Target, a transposon-transfer assisting family protein from Eubacteriales: MMFTVEEMNLIRAMDHTCRRMAIFDIKTSIPNIEDHELKELCEKALKKISAMTDADFAAIDFAVYEEVEENE

Starting nanobody, numbered sequentially along its chain: QLQLVESGGGLVQAGGSMRLSCAASGTSFIQAMGWHRQAPGKQRELVARIGNGEAAYDDSVKGRFTISRDNTKNTVYLQMNSLKVEDTAVYYCAAVVIEFNGRIVSRKEYWGQGTQVTVSS

However plausible, all structures and binding effects described here were computed, not measured.

## Candidate 1: E54I+A56F

In the binder's CDR2, Glu54 only grazed target Phe24, and Ala56 grazed target Met21 and Phe24. Predicted binding improved, and both mutations were kept. Ile54 lay against target Phe24, Lys27 and Thr28, and Phe56 against target Arg20, Met21 and Phe24. Binder Gln31 gained hydrogen bonds to target Thr28 and Asn32, while binder Ile98 loosened its contacts. Together, the larger nonpolar side chains probably buried more of this helix face.

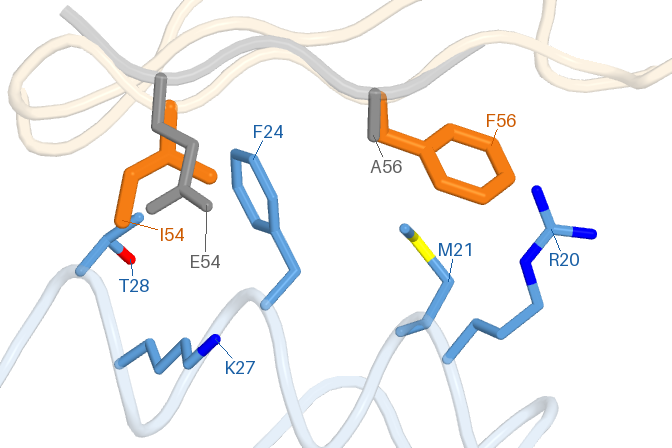
E54I+A56F near target Arg20, Met21, Phe24, Lys27 and Thr28 (blue), with the old side chains (gray) overlaid on the pose of the new ones (orange). Each close-up shows one of several predicted models, with close polar atoms joined by dashes; the description keeps to bonds found in a majority of the models.

## Candidate 2: R49W+N52M+A55L+F56Y

Binder Arg49 formed a salt bridge with target Asp15, and binder Asn52 hydrogen-bonded to the target's Thr28 backbone. Binder Arg49, Phe56 and, faintly, Ala55 met target Phe24. The calculation strongly disfavored this candidate and could not place it reliably. Losing the salt bridge may have contributed, but no mutation was isolated.

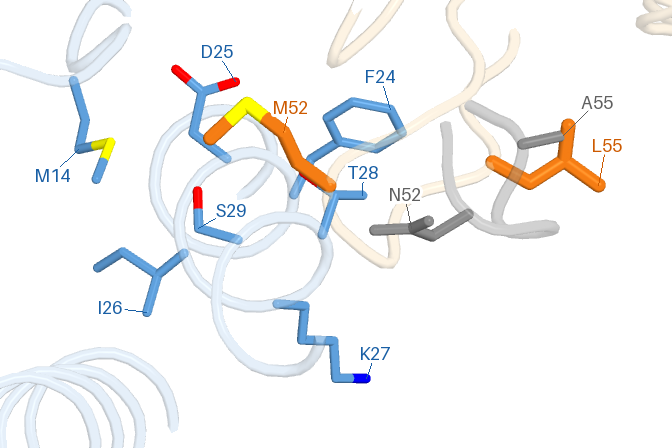
N52M+A55L overlaid on the earlier pose, near target Phe24, Lys27 and Thr28.

## Candidate 3: A55T

Ala55 in CDR2 made only glancing contact with target Phe24. The predicted effect was positive, and A55T was carried forward. Thr55 remained just as peripheral, while binder Gln31 traded its bond to the target's Thr28 backbone for packing against that residue. These contacts did not clearly explain the gain.

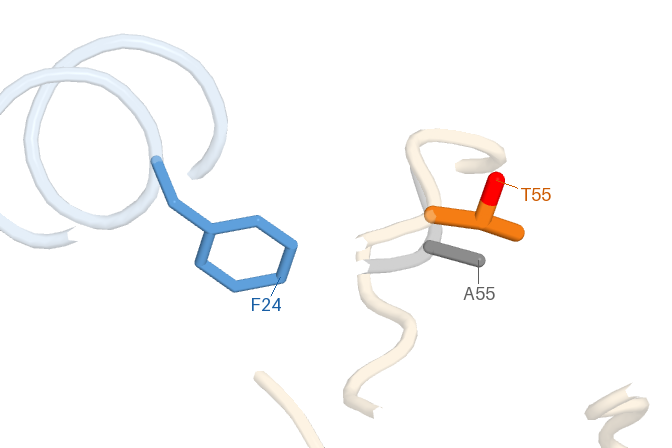
A55T beside target Phe24.

## Candidate 4: G51R+N52F+F56Y+I98L

In CDR2, Gly51 skimmed target Phe24 and Thr28, Asn52 bonded to the Thr28 backbone, and Phe56 covered target Arg20, Met21 and Phe24. Ile98 in CDR3 brushed target Met14, Asp25 and Ser29. The candidate greatly underperformed in silico, and no dependable complex emerged. Bulky residues at binder positions 51 and 52 may have crowded the helix.

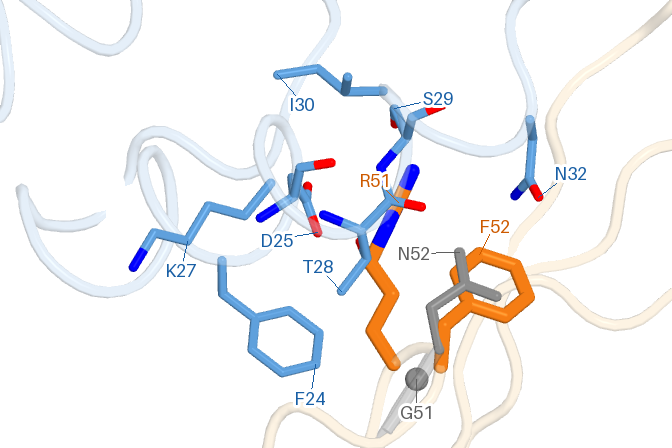
G51R+N52F superimposed on the earlier pose, near target Phe24, Thr28 and Asn32.

## Candidate 5: A32M+I54G+F56D+R107Y

Binder Ala32, Ile54 and Phe56 surrounded target Phe24. Arg107 in CDR3 rested on target Met14 and formed salt bridges with target Asp15 and Asp25. Predicted binding was sharply reduced, and the binder's placement was uncertain. Removing both hydrophobic cover and a complementary positive charge was a likely cause.

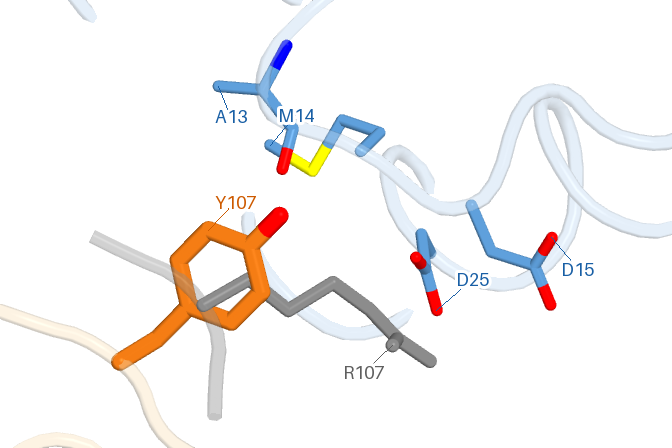
R107Y set on the earlier pose, near target Met14, Asp15 and Asp25.

## Candidate 6: Q31K+F56A

Gln31 in CDR1 packed against and hydrogen-bonded to target Thr28 and Ser29, while binder Phe56 covered target Arg20, Met21 and Phe24. The predicted effect was strongly negative, with no trustworthy pose. Lysine cannot accept hydrogen bonds as an amide does, and alanine offers little surface, so either could have mattered.

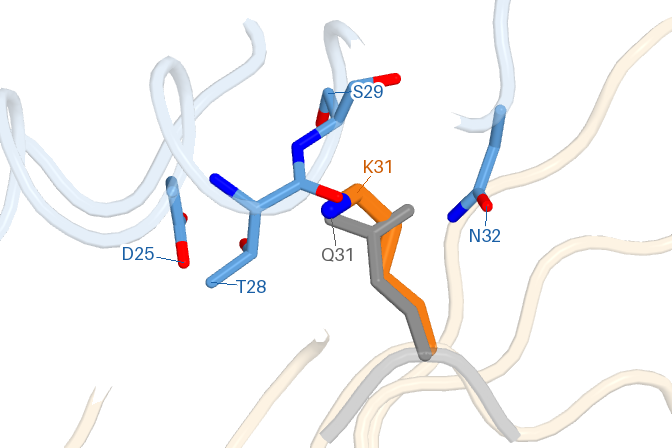
Q31K overlaid on the earlier pose, near target Thr28, Ser29 and Asn32.

## Candidate 7: G51K+I98V

Binder Gly51 lightly touched target Phe24 and Thr28, as binder Ile98 did target Met14, Asp25 and Ser29. The pair was heavily disfavored by the calculation, leaving the complex unresolved. As in candidate 4, position 51 may have lacked room for a long side chain, although both candidates also altered Ile98.

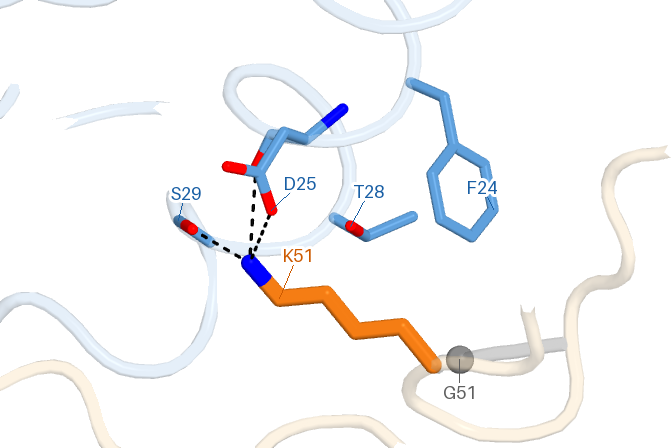
G51K near target Phe24, Asp25, Thr28 and Ser29.

## Candidate 8: R49T+F100L

Binder Arg49 paired with target Asp15 and leaned on target Phe24, while Phe100 in CDR3 sat against target Ser29, Ile33 and Leu38. Predicted binding was greatly reduced, and the binder shifted. Thr49 kept the Phe24 contact but lost the salt bridge, and Leu100 no longer reached Ser29. Both losses plausibly contributed.

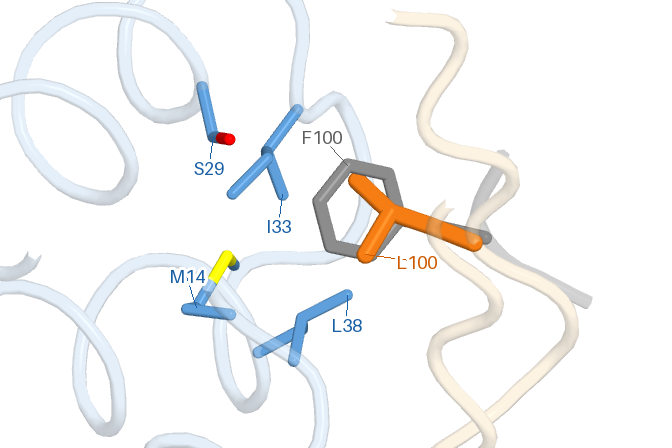
F100L among target Met14, Ser29, Ile33 and Leu38.

## Candidate 9: F56I+V96I+E99S+E109T

Binder Phe56 covered target Arg20, Met21 and Phe24. In CDR3, Val96 and Glu99 had no consistent target partner, and Glu109 lay near the like-charged target Asp15. Predicted binding was essentially unchanged, so candidate 3 remained the best design so far. Ile56 kept the same partners, suggesting that an aromatic ring was unnecessary. Thr109 removed the like-charge pairing, with no net benefit in this combination.

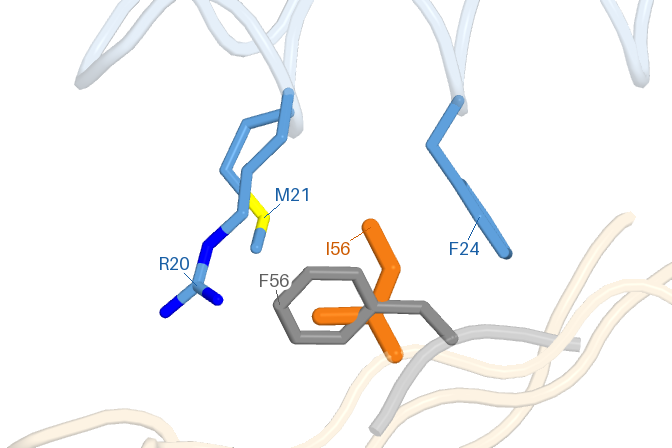
F56I beside target Arg20, Met21 and Phe24.

## Candidate 10: Q31T+R49W+I54T+R107K

Binder Gln31 bonded to target Thr28 and Ser29, and binder Ile54 lay across target Phe24, Lys27 and Thr28. Both binder arginines paired with target Asp15, with Arg107 also reaching target Asp25. The candidate underperformed in silico by a wide margin and could not be positioned with confidence. Several polar and nonpolar interactions were probably disturbed at once.

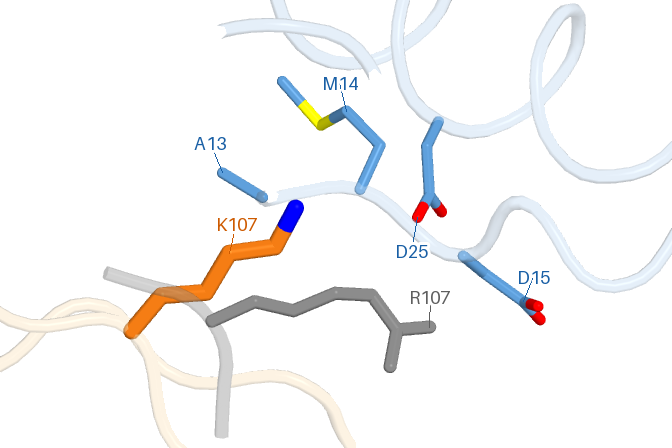
R107K superimposed on the earlier pose, near target Met14, Asp15 and Asp25.

## Candidate 11: Q31I+F56A

Binder Gln31 supplied hydrogen bonds to target Thr28 and Ser29, and binder Phe56 covered the patch around target Met21. The predicted effect was large and negative. Ile31 still touched Thr28 but made no hydrogen bonds, and Ala56 scarcely reached target Met21 and Phe24. The cost likely came from one or both losses.

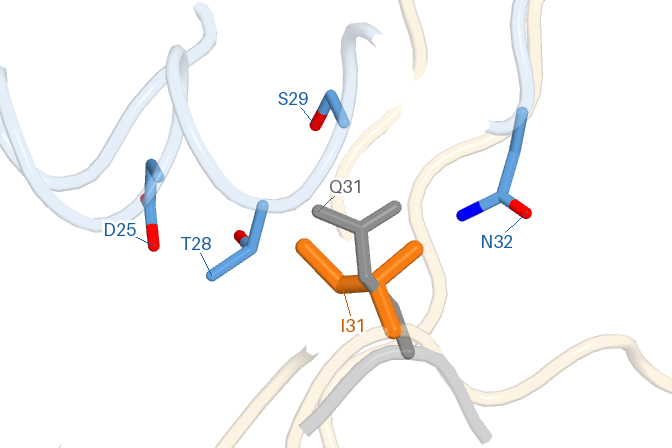
Q31I near target Asp25, Thr28, Ser29 and Asn32.

## Candidate 12: I54M

Binder Ile54 rested on target Phe24, Lys27 and Thr28. The calculation disfavored the mutation, and it was not kept. Met54 retained Phe24 and Lys27 but lost Thr28. Since both side chains are hydrophobic, isoleucine's compact, branched shape probably fitted this stretch of helix better.

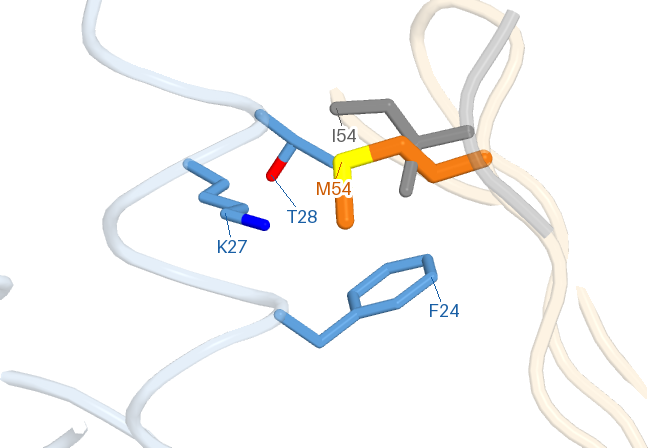
I54M beside target Phe24, Lys27 and Thr28.

## Candidate 13: Q31R+I54E+F56A+V97A

Binder Gln31 engaged target Thr28 and Ser29, binder Ile54 and Phe56 shared target Phe24, and Val97 in CDR3 had no lasting target contact. Predicted binding was much reduced, with no reliable geometry. Undoing candidate 1's mutations presumably hurt, and the long, charged Arg31 may have added to the loss.

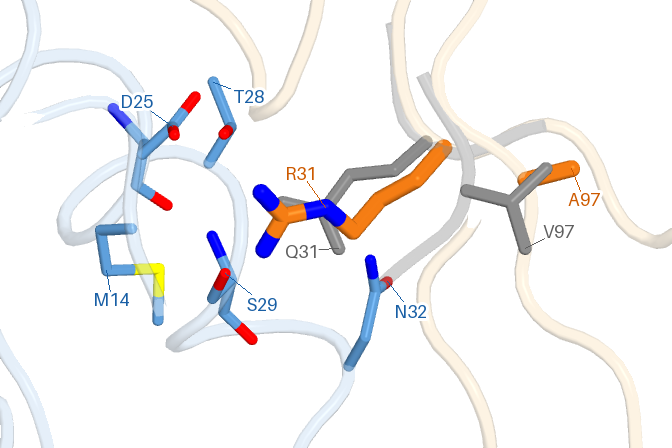
Q31R+V97A set on the earlier pose, near target Met14, Asp25, Thr28 and Ser29.

## Candidate 14: Q31N+F56L

Binder Gln31 bonded to target Thr28 and Ser29, while binder Phe56 met target Arg20, Met21 and Phe24. This candidate outperformed candidate 3 in silico and became the best design so far. Asn31 hydrogen-bonded to target Thr28 and Asn32, Leu56 lay against target Met21 and Phe24, and binder Ile98 settled onto target Met14. Preserving an amide and a sizeable nonpolar group probably suited both sites, but neither mutation could be credited alone.

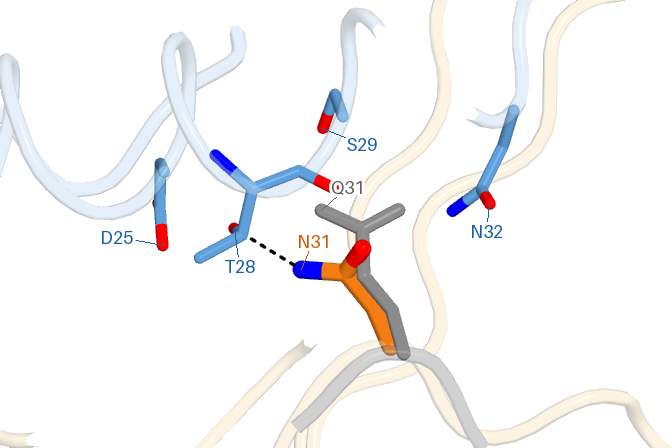
Q31N near target Asp25, Thr28, Ser29 and Asn32.

## Candidate 15: R49K+L56K

Binder Arg49 held the salt bridge to target Asp15, and binder Leu56 covered target Met21 and Phe24. The calculation strongly disfavored the pair. Lys49 lost the bridge despite its charge, Lys56 only grazed Met21, and binder Asn31 exchanged its hydrogen-bond partners for target Ser29. Position 49 may have needed arginine's reach and forked tip, and a charge at 56 probably suited the nonpolar patch poorly.

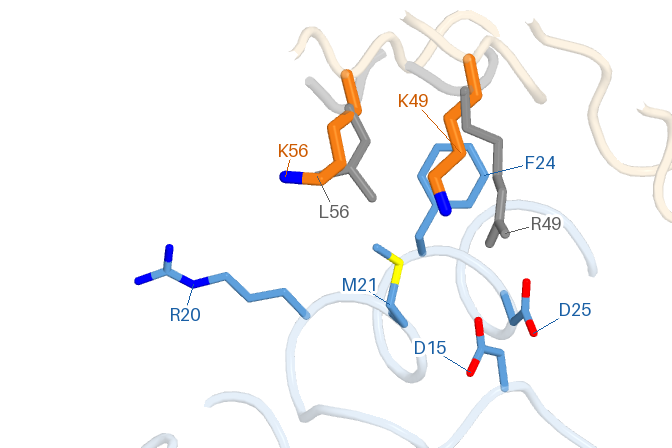
R49K+L56K near target Asp15, Arg20, Met21 and Phe24.

## Candidate 16: N31Q+V96I+E99S+S106T

Binder Asn31 bonded to target Thr28 and Asn32, while Val96, Glu99 and Ser106 in CDR3 had no persistent target contacts. Predicted binding improved over candidate 14, and all four mutations were kept. Gln31 hydrogen-bonded to target Thr28, Ser29, Asn32 and the Asp25 backbone, and binder Val105 gained contact with target Leu38, though binder Ile98 left target Met14. Glutamine's longer reach may have helped. The new CDR3 residues still lacked steady target contacts but could have acted indirectly.

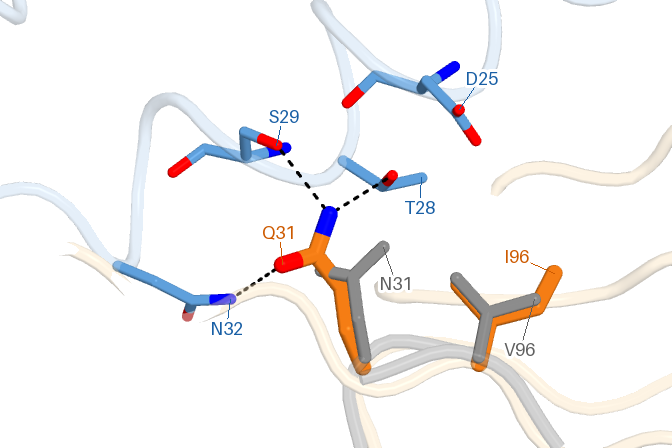
N31Q+V96I with target Asp25, Thr28, Ser29 and Asn32.

## The resulting design

Candidate 16 was the best overall, with predicted binding far improved over the start and a confidently modelled interface. It carried E54I+A55T+A56L+V96I+E99S+S106T.

Its sequence: QLQLVESGGGLVQAGGSMRLSCAASGTSFIQAMGWHRQAPGKQRELVARIGNGITLYDDSVKGRFTISRDNTKNTVYLQMNSLKVEDTAVYYCAAIVISFNGRIVTRKEYWGQGTQVTVSS

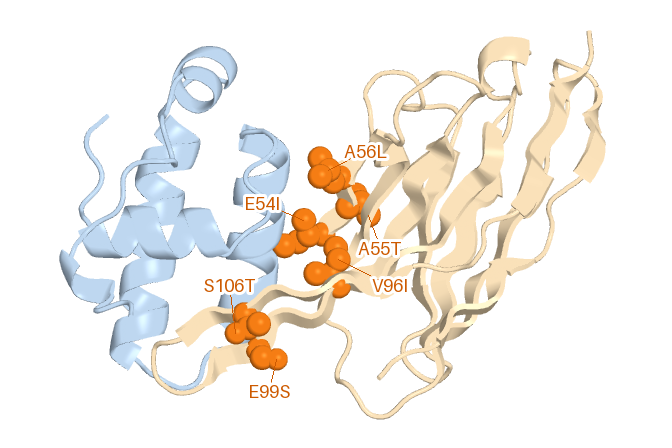
The whole final complex, with the target pale blue, the binder pale orange and side chains that differ from the start as orange spheres.

## What the predictions favored

The predictions favored nonpolar cover over the target helix around Met21 and Phe24: isoleucine at binder position 54, and leucine, isoleucine or phenylalanine at 56. Threonine was preferred to alanine at 55, for unclear reasons. At binder position 31, an amide suited target Thr28, Ser29 and Asn32.

The leading designs also kept binder Arg49 and Arg107 against target Asp15, with Arg107 reaching target Asp25. Binder Phe100 stayed on target Ile33 and Leu38, and binder Gly51 and Asn52 stayed beside target Thr28.

The predictions argued against replacing either arginine, adding bulk at 51, giving up the amide at 31, and placing tiny or charged residues at 54 or 56. These warnings came from combined mutations, so each position's share remained uncertain.